User: The target is a pyridoxamine 5'-phosphate oxidase N-terminal domain-containing protein from Cenarchaeum symbiosum: MEEPKPFPKQDRDEFLKKQKLLRLATTCPDGTPHVVPVWYEYANGKINIGTNTGTQKARNVKSCPRAGFCVDEGVDAPGVTAVAGSGSANVILDSNVVRNIENSILSRYPMTNTSTGEILDLTDCIIEITPDKYYSW

The starting binder is a nanobody, numbered sequentially along its chain: QVQLQESGGGLVQAGGSLRLSCAASGYPISKFINGWYRQAPGKEREFVAAIRSRDRTEYADSVKGRFTISRDNAKNTVYLQMNSLKPEDTAVYYCAAKDPFSPGETYWGQGTQVTVSS

The two are predicted to dock like this:
């Protein structure tokens, strides 16, 4: 029996949990799109990104609390698979919450203890995206 | 947003020394990876030095032992001490602040000219 397409919620969530690089889109105050690759974690229906309040992406979310995202794998047609979407975004500043979430994010990547410590020193906020639209292919 | 302004460039004889400064405003420099790059006429911009959290430093092979990167967080300023200068060090020197959370995103100053005469 063939399952319906496009992606069921479970397949979408599994894909988001598995991938390593997310393209984050935010809006500058003048309307200019800002798009950068980020490390992330998908958990509890939310996308979490560690950063600091001085970065452009964090300032953009502060002024316009919406974000877009795209996660994909494969480069050769027809092997490209992607989940994209958009949602509300907020900036989490509580230092204990930030540290716990960033540690969880960094645990997904091959890093030395030294590199982890250096990134944690630089992390003072989390961008939390609550997706409300998804596109997949 | 971090804004960066280099100063301290100029003309110096080979074998001499020069200290570059990069004053930052808008955010503490300690929240970024700070670095220096240089670009000679007709060449691509190349890495010179970086300083990371906990003051871990990196240098291009061509400047090791001669150049020292440092920072003063209270003054929000990054420095490049350049000793034993050679004519091939002639370039526009750029201060950089790299976003450690977004591979490839870097904030740049406008540059300061260093000219080493033989």
């Amino acid at each position: 029996m063939e399952e319906p397409k496009p992606f069921p919620k479970q397949d979408r969530d599994e894909f988001l949990k598995k991938q390593k690089l997310l393209r984050l889109a935010t809006t500058c105050p003048d309307g200019t799109p800002h798009v950068v690759p980020v490390w992330y974690e998908y958990a509890n229906g939310k996308i979490n990104i560690g950063t600091n309040t001085g970065t452009q992406k964090a300032r953009n979310v502060k002024s316009c609390p919406r974000a877009g995202f795209c996660v994909d794998e494969g480069v050769d047609a027809p092997g490209v698979t992607a989940v994209a979407g958009s949602g509300s975004a907020n900036v989490i500043l509580d230092s204990n919450v930030v540290r716990n979430i960033e540690n969880s994010i960094l645990s997904r990547y091959p890093m030395t203890n030294t590199s982890t410590g250096e990134i944690l020193d630089l992390t003072d906020c989390i961008i939390e995206i609550t997706p409300d639209k998804y596109y997949s292919w | 947003q971090v804004q960066l302004q280099e100063s301290g460039g100029g003309l110096v004889q080979a074998g001499g020394s020069l200290r570059l400064s990069c004053a930052a405003s808008g955010y503490p420099i300690s929240k970024f990876i700070n670095g220096w790059y240089r670009q000679a006429p007709g060449k691509e911009r190349e890495f010179v030095a970086a300083i990371r959290s906990r003051d871990r430093t990196e240098y291009a092979d061509s400047v090791k032992g001669r150049f020292t990167i440092s920072r003063d967080n209270a003054k929000n300023t990054v420095y490049l001490q350049m000793n034993s200068l050679k004519p091939e060090d002639t370039a526009v020197y750029y201060c950089a602040a790299k976003d450690p959370f977004s591979p490839g995103e870097t904030y740049w100053g406008q540059g300061t000219q260093v000219t080493v005469s033989s």

How does it sit?

Advisor: Its CDR1 lies along target N52 to G54, and CDR2 meets the acidic helix residues E118 and D121. CDR3 sets F101 among target G50, T51, N52, I119, L122 and T123. All structures and outcomes here are computed, with effects judged by comparing predicted interfaces, not by measurement.

User: The first candidate has D99->N, F101->Y and P103->G. Besides F101's contacts, D99 touches target T55 and forms a salt bridge with K57, while P103 rests on P37. Better or worse binding?

Advisor: Much worse, most likely, by the prediction. Y101 adds hydrogen bonds to target I119 and T123, but N99 trades the salt bridge for a hydrogen bond to N52, and G103 only grazes the surface. Lost charge pairing and a looser loop may outweigh the additions.

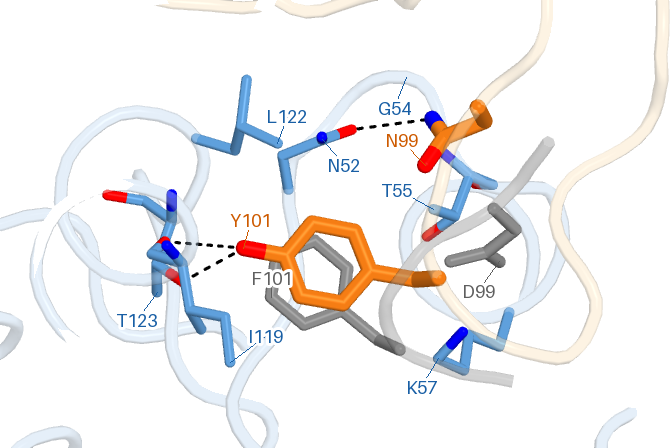
F101->Y and D99->N near target K57, I119 and T123, with old side chains gray, new ones orange and target residues blue. Here and below, any dashes link polar atoms that lie close in one sampled model; the description keeps to bonds found in a majority of the models.

User: Take F32->R and S53->W, where F32 lies against target G54 and S53 against E118 and D121. Gain or loss?

Advisor: Seemingly a large loss, with no reliable pose predicted. Tryptophan may be too bulky beside the helix, though the arginine could also be responsible.

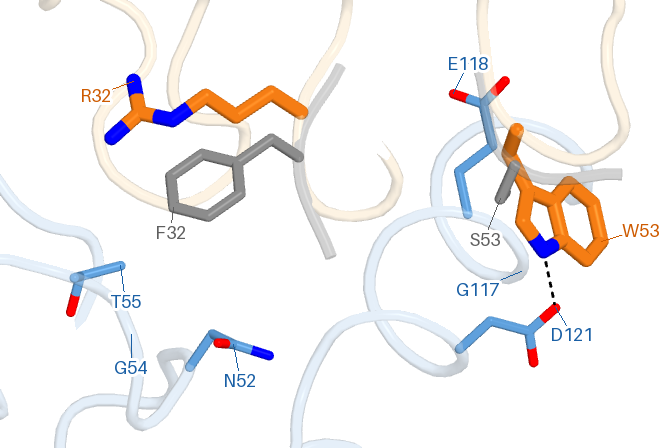
S53->W and F32->R with target G54, E118 and D121.

User: What about S53->A, F101->Y and E105->D? S53 meets the helix, F101 fills its pocket, and E105 hydrogen-bonds to target H34.

Advisor: Predicted binding drops. A53 touches target E118 and L122, D105 keeps the H34 bond, and Y101 bonds to L122 and T123. These contacts don't explain the decline, although tyrosine features in both this setback and the first.

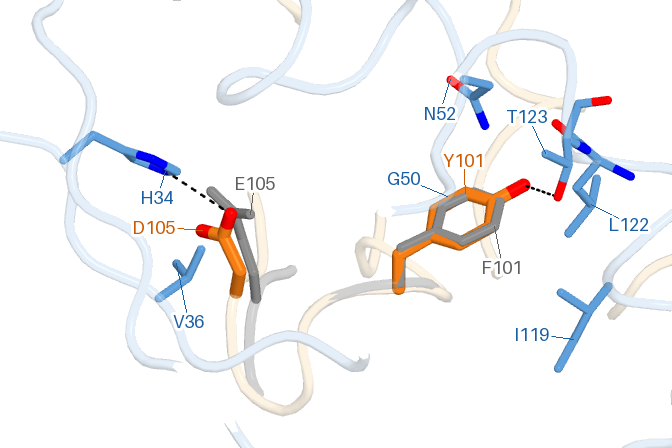
F101->Y and E105->D with target H34, L122 and T123.

User: Is P28->S with P100->M better or worse? P28 has no lasting target contact, and P100 leans on L122.

Advisor: Probably worse, as modelled. S28 finds no steady partner and M100 still touches L122. Replacing the prolines may cost loop rigidity for little return.

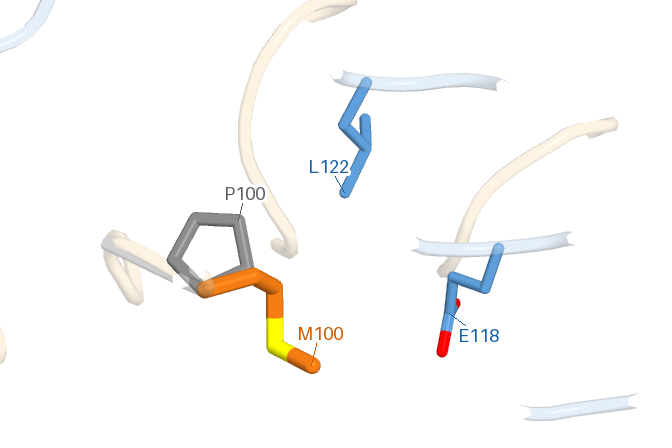
P100->M beside target E118 and L122.

User: Do Y27->L and F32->L amount to a gain or a loss? Y27 covers target N52 to G54 and hydrogen-bonds to T53 and D124; F32 touches G54.

Advisor: A predicted loss. L27 retains only G54, and L32 merely brushes L122. Leucine's side chain cannot hydrogen-bond, which plausibly matters against these polar loops.

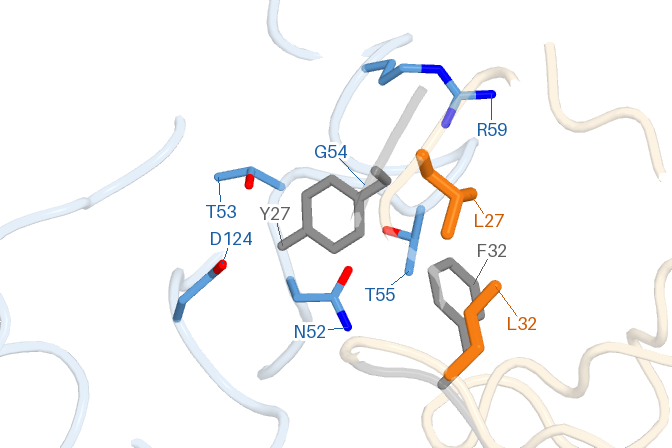
Y27->L and F32->L with target T53, G54 and D124.

User: Consider K31->H and E105->N. K31 forms a salt bridge with target D124 and a backbone bond to N52, and E105 bonds to H34. Good for binding?

Advisor: Expected binding falls sharply, and no convincing pose emerges. Both substitutions remove a charge from the interface, but their effects can't be separated.

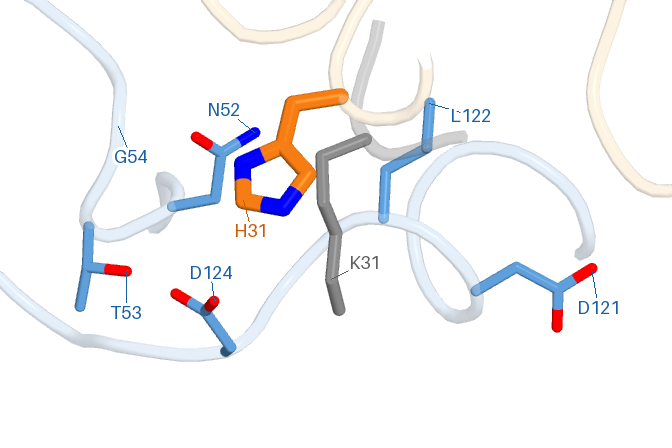
K31->H near target N52 and D124.

User: Better or worse with S53->R and D99->P? S53 sits against target E118 and D121, and D99 pairs with K57.

Advisor: Most likely far worse, as the prediction settles on no dependable pose. Arginine might seem suited to an acidic helix, yet may lack room. Proline also removes the K57 partner and constrains the backbone.

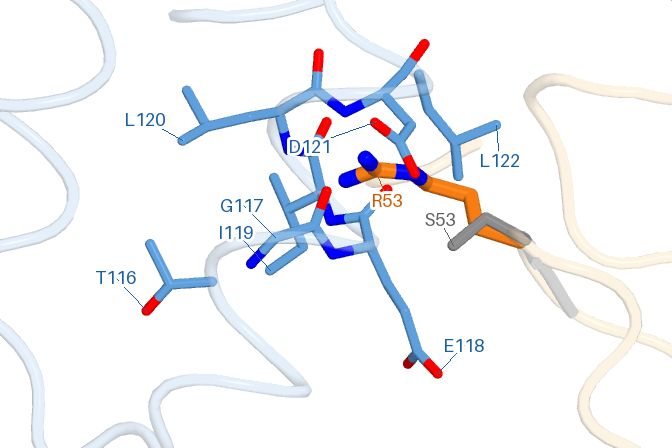
S53->R laid onto the earlier design's pose, with target E118, D121 and L122.

User: How about K31->N and S102->D? K31 engages target N52 and D124, while S102 touches V36 and hydrogen-bonds to K57.

Advisor: Seemingly a heavy loss, with the computed placement uncertain. Aspartate could in principle pair with K57, but there are no trustworthy contacts to check.

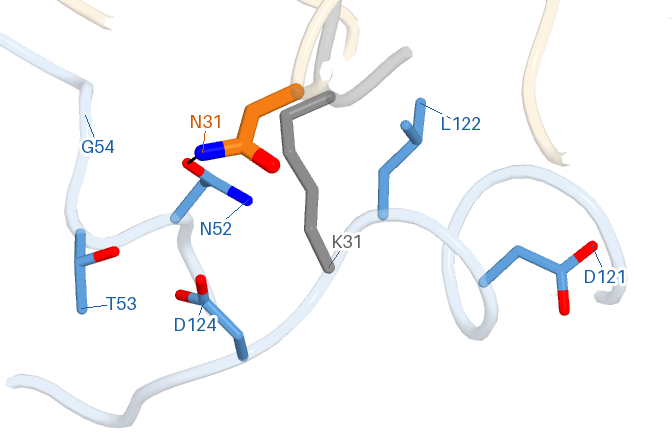
K31->N with target N52, D121 and D124.

User: And K31->N with P28->T, replacing the same D124 partner and a proline with no steady contact?

Advisor: Predicted binding drops steeply, again without a credible pose. The shared asparagine is a suspect, though it never appears alone.

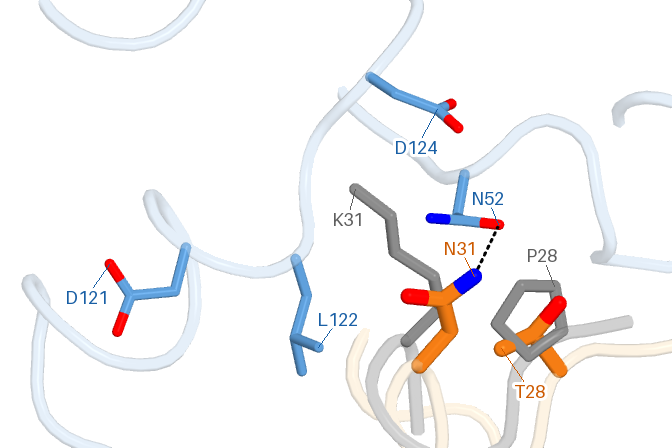
K31->N and P28->T with target N52 and D124.

User: Next come P28->S, K31->A and F101->H. P28 is unengaged, K31 holds target N52 and D124, and F101 occupies the pocket by L122. Better or worse?

Advisor: Better, most likely, in the model, and all three carry forward as the parent sequence. The pose shifts. S28 bonds to target R59 and, backbone to backbone, to G54, while A31 nestles against N52 and G54. H101 stays in the pocket, bonding to T123 and making a backbone bond with W39. Binder R52 gains a salt bridge with E118.

The D124 salt bridge is thus dispensable in this combination. Small alanine may let CDR1 settle differently, and histidine offers a compact polar ring, but neither is tested alone.

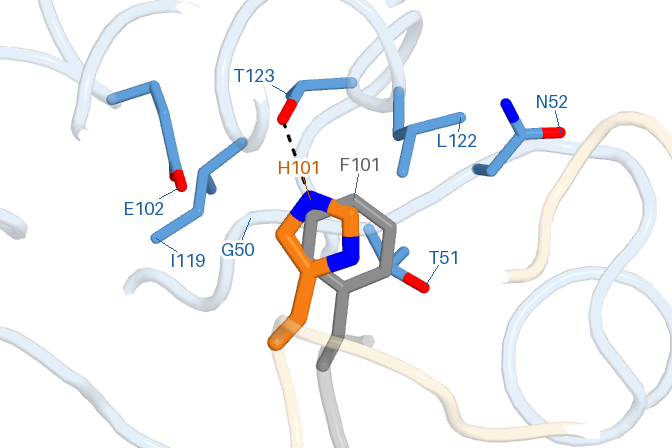
F101->H among target G50, T51, L122 and T123.

User: From that parent sequence, are A31->N and H101->F a gain or a loss? A31 touches target N52 and G54; H101 bonds to W39 and T123.

Advisor: A large predicted loss, leaving the pose unresolved. Phenylalanine cannot make the side-chain bond to T123, but the starting design accommodates it. Suspicion again falls on N31, since every candidate carrying it lacks a reliable pose.

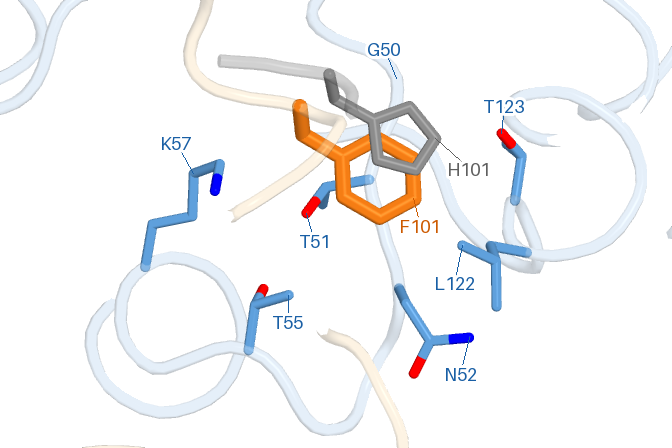
H101->F with target T51, L122 and T123.

User: What do P100->M and S102->E do? P100 touches target L122, and S102 now bonds to the backbone of P37.

Advisor: Predicted affinity rises, and both join the parent sequence. M100 reaches target I119 as well as L122, while E102 lies against V36 and forms a salt bridge with K57. A longer hydrophobic chain and a complementary charge plausibly suit these spots. P100->M also appears in an earlier setback, so it may depend on the shifted pose, or E102 may supply the gain.

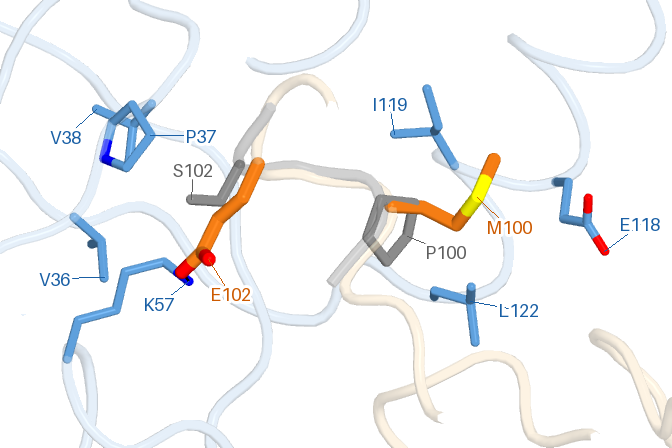
P100->M and S102->E with target V36, K57, I119 and L122.

User: Better or worse with Y27->D and E105->M? In this parent sequence, Y27 only skims target G54 and R59, and E105 hardly reaches P37.

Advisor: Better, most likely, by the prediction, so both are kept. D27 forms a salt bridge with target R59, touches T55 and bonds to the Q56 backbone. M105 rests on P37. Although S28 loses its R59 bond, underused positions seem to acquire suitable partners: an acid for arginine, a nonpolar chain for proline.

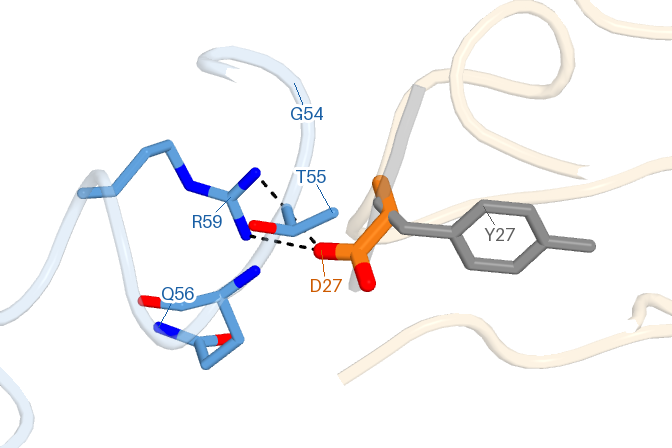
Y27->D with target T55, Q56 and R59.

User: Are R54->K and H101->L a gain or a loss? R54 lies against target D121 in a salt bridge, and H101 bonds to W39 and T123.

Advisor: Seemingly a large loss in computed binding. K54 keeps the salt bridge but not the packing. L101 still occupies the pocket, without either hydrogen bond, and binder Q1 and G26 lose bonds elsewhere. Hydrophobic filling alone may not hold this pose, though the lysine could share the blame.

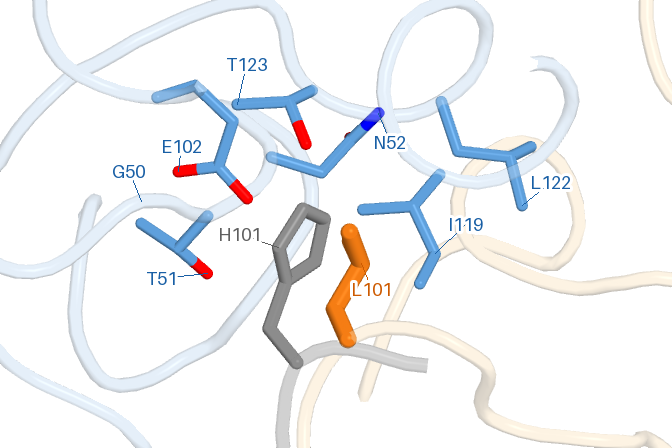
H101->L among target T51, I119, L122 and T123.

User: And D27->T, R52->S and H101->V? D27 pairs with target R59, R52 with E118, and H101 bonds to W39 and T123.

Advisor: Expected binding drops sharply, with no trustworthy pose. Removing charged partners and the pocket's polar ring together probably leaves too little anchoring.

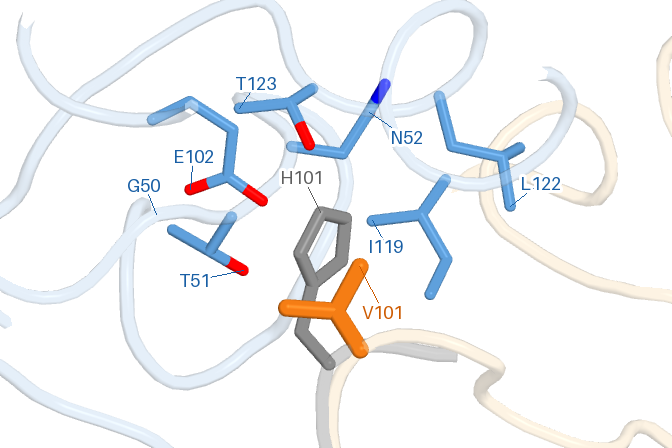
H101->V with target G50, T51, L122 and T123.

User: Which design comes out best?

Advisor: The one combining Y27->D, P28->S, K31->A, P100->M, F101->H, S102->E and E105->M. Its predicted binding is far better than the start's, with a confidently modelled interface.

Its sequence is: QVQLQESGGGLVQAGGSLRLSCAASGDSISAFINGWYRQAPGKEREFVAAIRSRDRTEYADSVKGRFTISRDNAKNTVYLQMNSLKPEDTAVYYCAAKDMHEPGMTYWGQGTQVTVSS

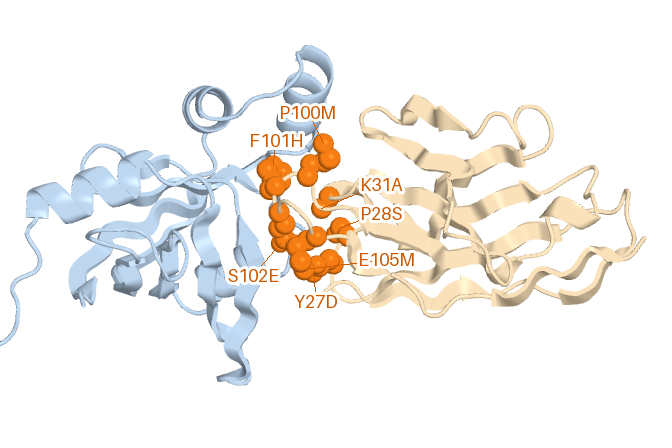
The final complex, target pale blue and binder pale orange, with side chains that differ from the start as orange spheres.

User: What does this target want from a binder?

Advisor: The predictions favor a compact polar ring, histidine, at binder position 101, packing among target G50, T51 and L122 and bonding to T123. They favor matching charges around it: binder D27 for target R59, D99 and E102 for K57, and R52, R54 and R56 for E118 and D121. Nonpolar binder M100 covers target I119 and L122, M105 covers P37, and P103 meets L21, V38 and W39. Small residues suit binder positions 28, 31 and 53.

They disfavor asparagine at 31, bulky residues at 53, tyrosine or aliphatic residues at 101, and removing the acid at 99. Because the substitutions come in groups, these preferences are inferences from combinations.